Researcher: The target is a bacterial RelE/ParE family toxin from a type II toxin-antitoxin system: MAAGEVKRHEGRQAATEVTEVIAQTSMTRIVVTRNALADIERLVDFLAPALAVESSRTAGLIANGLEILATHPAVGRPVQKNLRELVISRGATGYVALYRFDANADIAVILALRHQREAGYSPH

The starting design is an 88-residue minibinder: MEEEIEEAKEMIEEVRENKDSDEFEELIKELVEKIEEVKEKPEEVEASSRKEIQELAELIAMLPILRGGLRKKDYESVVEVFDEYLEN

Predicted structure:
């Protein structure tokens, strides 16, 4: 995993290895919005009375599920102009990430998260 | 964002070390305020690494457990979530 710096508009800053540069140019950046973070809190609270272990596992499941967007940012189902949904599953329980993929900037922006059984996304 | 996450982690370690202190409840309240500040930063949160995304998500996910623990006086669950977070 070759996580790049957030400052990405300056091209190849401080590239020290060919492998690092190649991984950076081949990996889509994942941006998590404040709204999506608030959704994580809400989703854990939905598990009330959640056990501490279950809250950590839920957060980890979501974070791990987003990882595919770094290599396959268009994998999510198109739902509207430039909006896609990625299903993140754990057994019979699943979550859905609403995201936008900006191919020009090579960024996947996570806009919201919901439980698969919810009717829509929460405003924040 | 790395700096804010590290600060919160250090605070979690300190609060956990004081679990038998008369001040434990107040320290939990202070930690809740710190995590809320991290969550409410005005800038867009760009996660530059998978580890940063995971740590941030786990930190945010701690809030319901901390608030529930304060409300119910369930400090065993609070310590458990600290241990889970600090182990990974």
């Amino acid at each position: 995993m070759a996580a790049g710096e957030v400052k990405r508009h300056e091209g190849r800053q401080a590239a020290t290895e060919v492998t690092e540069v190649i991984a950076q140019t081949s990996m889509t950046r994942i941006v998590v919005t404040r709204n999506a973070l608030a959704d994580i809190e809400r989703l854990v609270d939905f598990l009330a009375p959640a056990l501490a272990v279950e809250s950590s596992r839920t957060a980890g499941l979501i974070a791990n599920g987003l990882e595919i967007l770094a290599t396959h940012p268009a994998v999510g189902r198109p739902v509207q102009k430039n909006l896609r949904e990625l299903v993140i599953s754990r057994g019979a329980t699943g979550y859905v990430a609403l995201y936008r993929f900006d191919a020009n900037a090579d960024i996947a922006v996570i806009l919201a998260l919901r439980h698969q059984r919810e009717a829509g996304y929460s405003p924040h | 964002m790395e700096e804010e996450i590290e600060e919160a982690k250090e605070m979690i370690e300190e609060v956990r070390e004081n679990k038998d202190s008369d001040e434990f409840e107040e320290l939990i309240k202070e930690l809740v305020e710190k995590i809320e500040e991290v969550k409410e930063k005005p800038e867009e949160v760009e996660a530059s690494s998978r580890k940063e995304i995971q740590e941030l998500a786990e930190l945010i996910a701690m809030l319901p457990i901390l608030r529930g623990g304060l409300r119910k006086k369930d400090y065993e669950s609070v310590v458990e979530v600290f241990d889970e977070y600090l182990e990974n």

How does it sit?

Modeller: All structures and binding outcomes here are computed predictions, not measurements. The binder's third helix lies across the target's helices, with L56 and I60 on target L37, A61 on target V44, and L63 and P64 on target E41. Binder V45 pairs its backbone with target V32, while the fourth helix covers target A52 and V53. This design is our template until another ranks higher.

Researcher: What do R50Y, I60W and S77R do? R50 hydrogen-bonds to target N64 and forms a salt bridge with target E67, I60 meets target L37 and E41, and S77 grazes target A52.

Modeller: The design ranks far lower, with no reliable placement. Tryptophan may crowd the interface, but its effect cannot be separated from the other replacements.

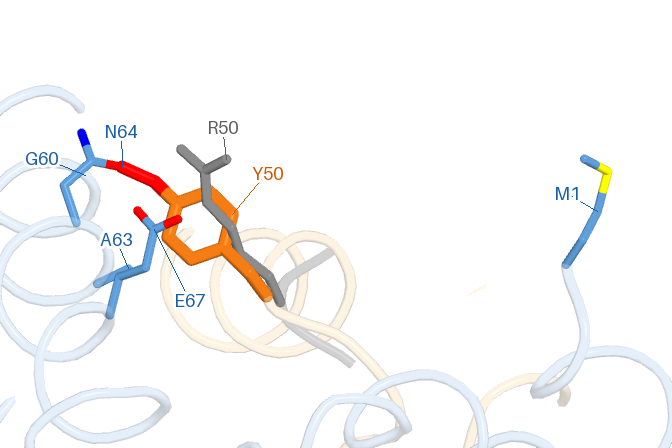
R50Y, with the old side chain gray, the new one orange, and target residues including N64 and E67 blue. Throughout, dashed lines are the polar contacts of just the one model drawn; the discussion ignores those that don't recur across predictions.

Researcher: And S49N, L63N and K72F? Only L63 has a steady partner, target E41.

Modeller: Together they are predicted to be very harmful. The binder's position becomes uncertain, perhaps because asparagine poorly replaces leucine against that glutamate's nonpolar stem.

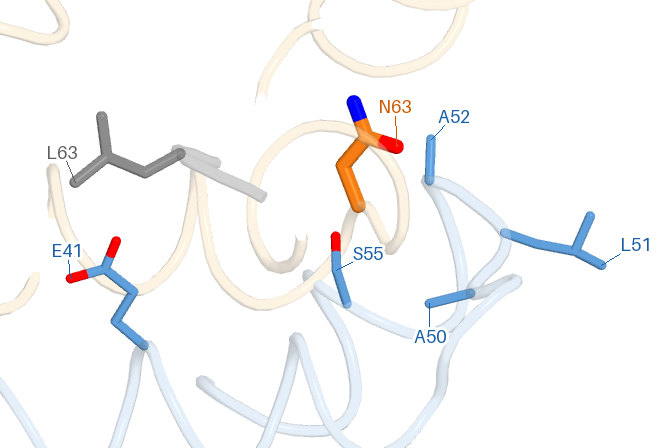
L63N overlaid on the template's pose, near target E41 and A52.

Researcher: What about K51E, L63S and V81I? K51 has no lasting contact, L63 rests on target E41, and V81 on target A52.

Modeller: This ranks far below the template and finds no convincing pose. Losing leucine's packing is again a plausible cause.

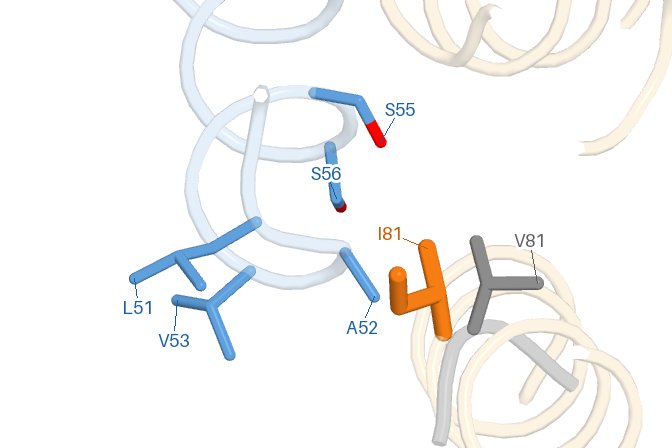
V81I overlaid on the template's pose, near target A52 and V53.

Researcher: Take E40I, R50I and L56F. E40 brushes target R34, R50 engages target N64 and E67, and L56 touches target L37.

Modeller: The design ranks lower. I40 makes a backbone hydrogen bond to target R34, I50 lies against target A63, L66 and E67, and F56 keeps target L37. The new contacts may not repay the loss of R50's polar bonds and of packing on target E41 by I60 and target A52 by E80.

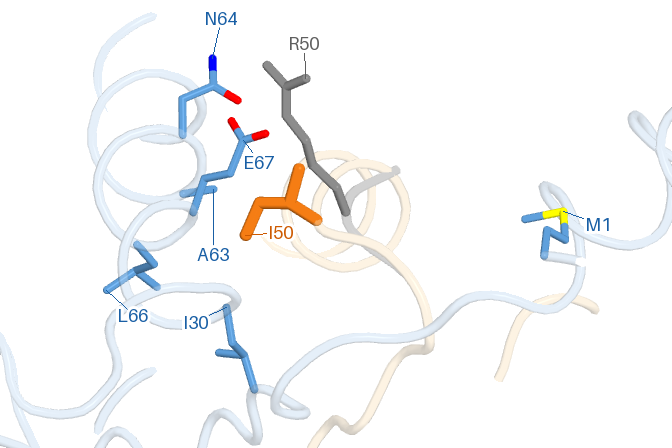
R50I beside target A63, N64, L66 and E67.

Researcher: How do K41R, A61S and L63T fare? The old residues skim target R34, touch target V44 and touch target E41, respectively.

Modeller: They are predicted to be strongly harmful, leaving no dependable pose. Two hydroxyls at packing positions may be costly to bury.

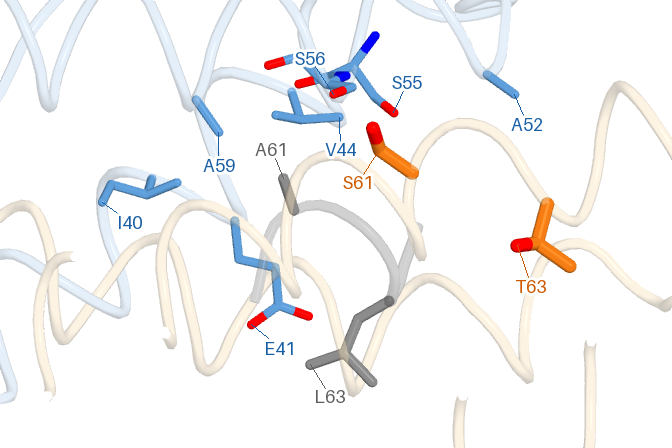
A61S and L63T overlaid on the template's pose, near target E41 and V44.

Researcher: And E58K, A61L and V81I, where the template contacts target A59, V44 and A52?

Modeller: That design ranks much lower and sits differently. K58 forms a salt bridge with target E41, L61 moves to target V32 and I40, and I81 only grazes target V32 and L37. Leucine's bulk or the reversed charge could disfavor the original arrangement.

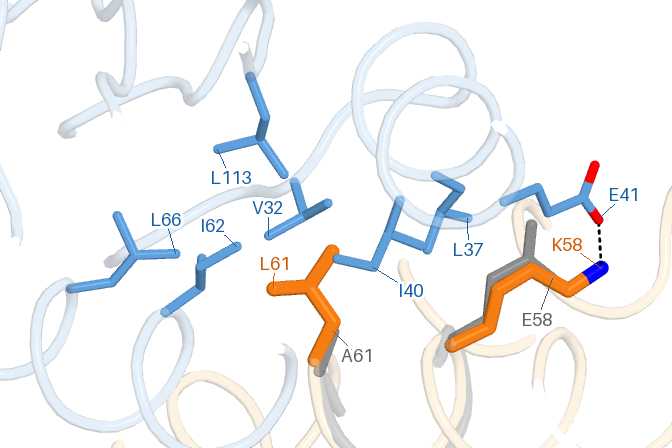
A61L and E58K near target V32, I40 and E41, with the old binder overlaid on the new pose.

Researcher: What of K39Q, E43M and I65S? K39 pairs with the charge of target E41, E43 brushes target R34, and I65 covers target A52 and S55.

Modeller: The set ranks far lower. No clear pose emerges, possibly because it removes both a salt bridge and a nonpolar contact.

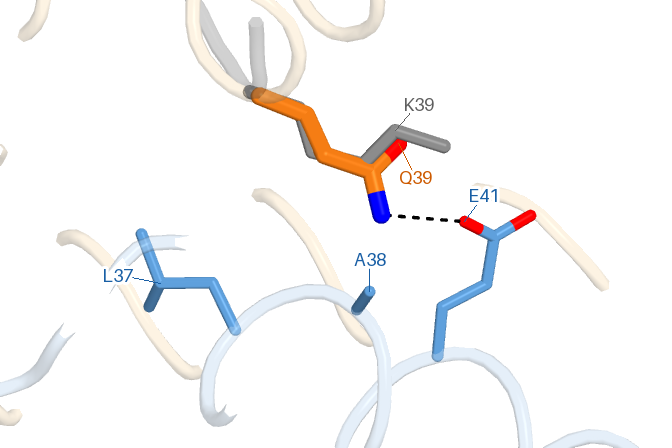
K39Q near target L37, A38 and E41.

Researcher: Consider V45L, S48E and L56E. V45 pairs with target V32, S48 has no steady partner, and L56 leans on target L37.

Modeller: These are predicted to be very harmful, and the placement is unreliable. A charge against the target's leucine is a likely liability.

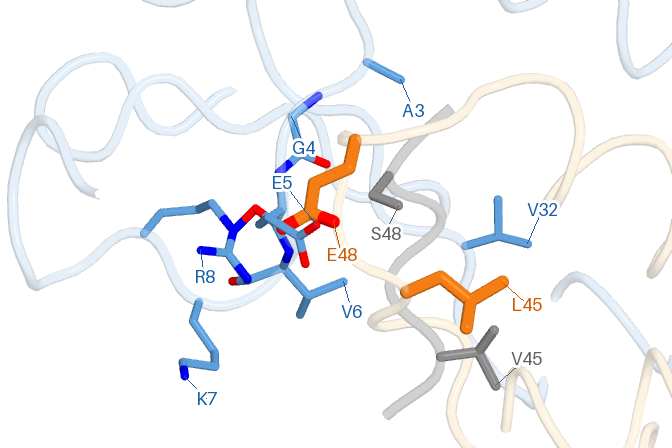
V45L and S48E overlaid on the template's pose, near target V6, K7 and V32.

Researcher: What happens with K41Y, A57V and P64H? K41 lightly touches target R34, A57 skims target I40 and A59, and P64 nestles against target E41, V44 and D45.

Modeller: The design ranks far lower, without a trustworthy pose. Larger residues at 57 and 64 may hold the helices apart.

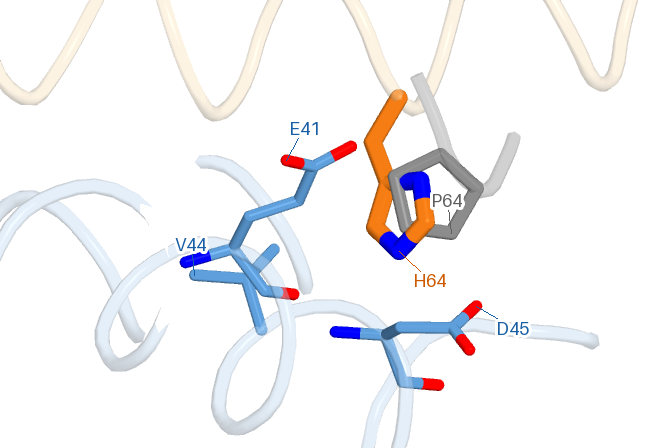
P64H beside target E41, V44 and D45.

Researcher: And E36D, E40Q and E58N? E36 sits near the like charge of target E41, E40 grazes target R34, and E58 contacts target A59.

Modeller: They are predicted to be harmless, ranking about level with the template, which stays. D36 has no steady contact, Q40 still grazes target R34, and N58 skims target S56, A59 and G60. Less repulsion might offset less packing, or these side chains may matter little.

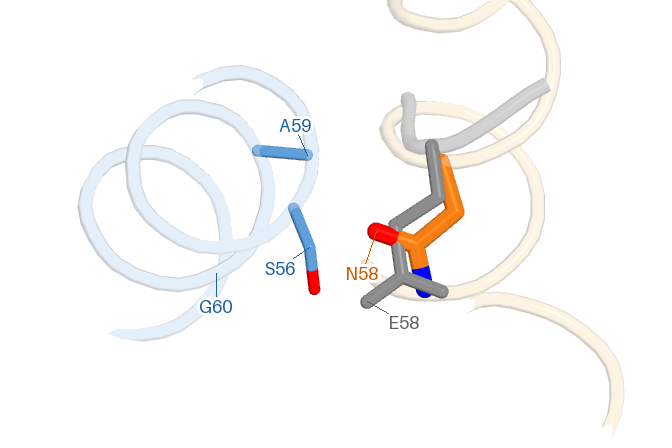
E58N near target S56, A59 and G60.

Researcher: How about E36G, V81N and E84V? E36 neighbors target E41, while V81 and E84 rest on target A52 and V53.

Modeller: This ranks much lower and cannot be placed with confidence. Glycine may weaken the second helix, and asparagine may suit the nonpolar patch poorly.

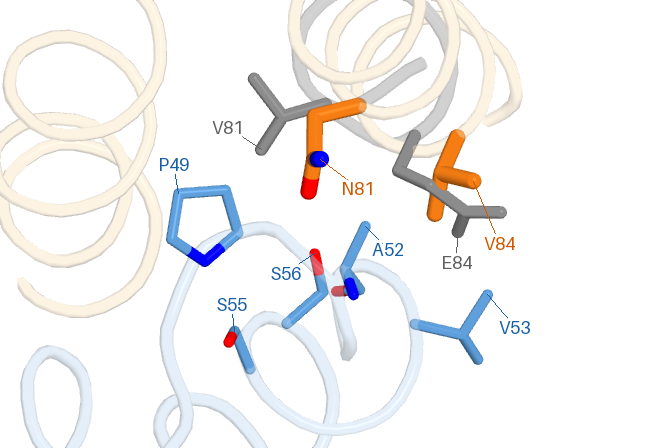
V81N and E84V near target A52 and V53.

Researcher: What do K41G, V45I and I60V do? K41 brushes target R34, V45 pairs with target V32, and I60 meets target L37 and E41.

Modeller: The design ranks far higher and becomes the template. G41 makes a backbone hydrogen bond to target R34, I45 keeps the strand pairing, and V60 contacts target L37, I40 and E41. Elsewhere, K39 gains target L37, R50 gains target A63, and S48 hydrogen-bonds to the backbone of target I30. A more flexible loop and a smaller helix residue may let the binder settle closer, though no replacement earns the credit alone.

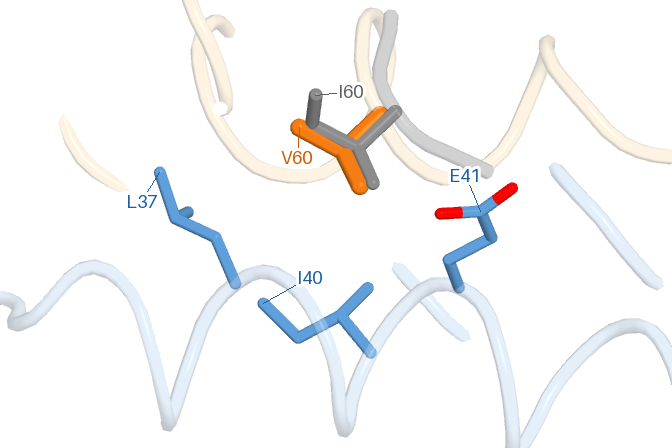
I60V beside target L37, I40 and E41.

Researcher: On that template, what about V38I, P42I and R50P? V38 lacks a steady contact, P42 grazes target R34, and R50 touches target A63, N64 and E67.

Modeller: The combination is predicted to be very harmful. I38 still has no partner, I42 contacts target R34 and L37, and P50 keeps only target E67. Hydrogen bonds from E43 to target R34 and S48 to target I30 disappear, suggesting that the loops flanking the strand shift.

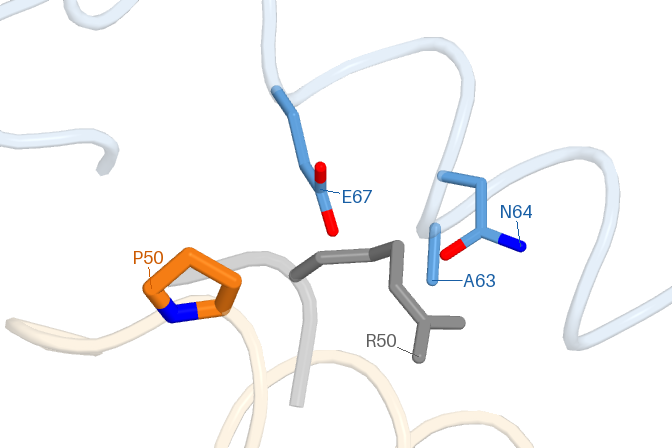
R50P near target A63, N64 and E67.

Researcher: And K39L, A47G and R67H? K39 and R67 both form salt bridges with target E41, and A47 pairs its backbone with target I30.

Modeller: That ranks far lower, with no settled pose. The target's glutamate loses two positive partners, which probably matters, and glycine may loosen the backbone pairing.

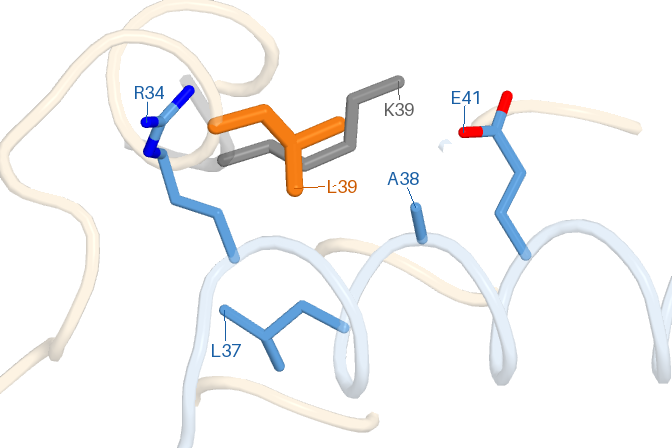
K39L near target L37 and E41.

Researcher: What follows from R50P, I53L and Q54K? R50 touches target A63, N64 and E67, I53 meets target I30, A63 and L66, and Q54 rests on target A63.

Modeller: They are predicted to be helpful, and this becomes the template. P50 contacts target E67, L53 target A63 and L66, and K54 target G60. E58 gains target G60 and A61 gains target V44, although some contacts go, including V60 with target I40. Proline may suit the start of the third helix, but R50P also appears in a much lower-ranking design, so its companions seem decisive.

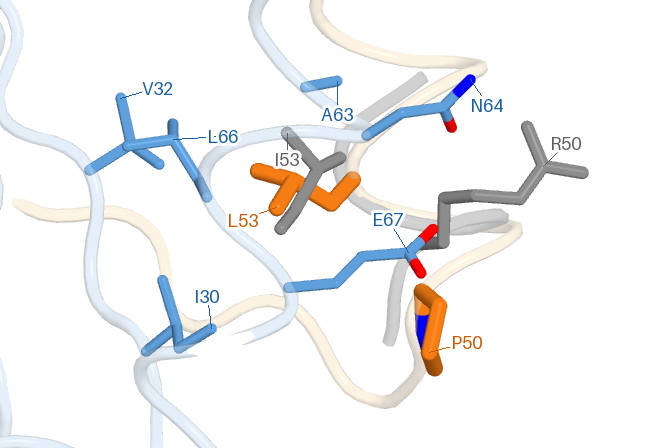
I53L and R50P near target A63, L66 and E67.

Researcher: What about K54E, A61L and E84N? K54 touches target G60, A61 touches target V44, and E84 contacts target V53 and forms a salt bridge with target R57.

Modeller: The design ranks far lower. E54 contacts target G60 and A63, and L61 reaches target I40, V44, S55, T58 and A59. However, N84 loses the salt bridge, P64 loses target D45, and I65 loses target S55. Leucine may wedge the helix outward despite its extra contacts, and the charge changes may contribute.

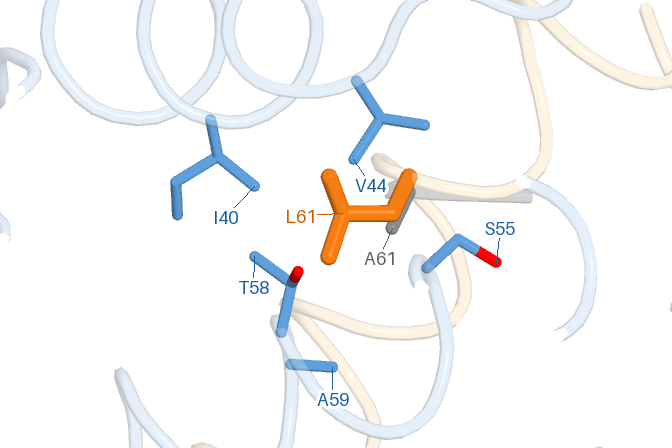
A61L among target I40, V44, S55, T58 and A59.

Researcher: Which design is best overall?

Modeller: The one carrying K41G, V45I, R50P, I53L, Q54K and I60V, which ranks far higher than the start and has a confident predicted interface: MEEEIEEAKEMIEEVRENKDSDEFEELIKELVEKIEEVKEGPEEIEASSPKELKELAELVAMLPILRGGLRKKDYESVVEVFDEYLEN

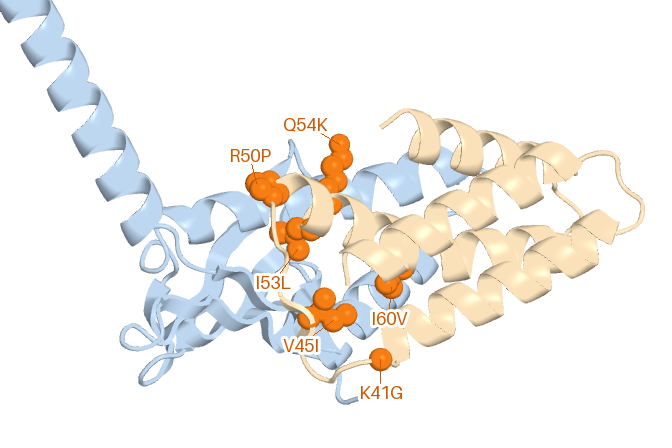
The final complex, with the target pale blue, the binder pale orange, and side chains that differ from the start as orange spheres.

Researcher: So what does this target want from a binder?

Modeller: The predictions favor backbone pairing from binder E43, I45 and A47 to target R34, V32 and I30, with glycine at 41 in the preceding loop. They favor a closely fitting nonpolar helix face: L53 on target A63 and L66, L56 and V60 on target L37, small alanines at 57 and 61, then L63, P64 and I65. Nonpolar V81 covers target A52 and V53. Complementary charges border this face, with K39 and R67 at target E41, E46 at target R29, and E84 at target R57.

The predictions disfavor extra bulk at binder positions 57, 60, 61 and 64, polar residues at 56, 63, 65 and 81, and removing the positive partners of target E41. Since the replacements all come in groups, each of these preferences remains an inference.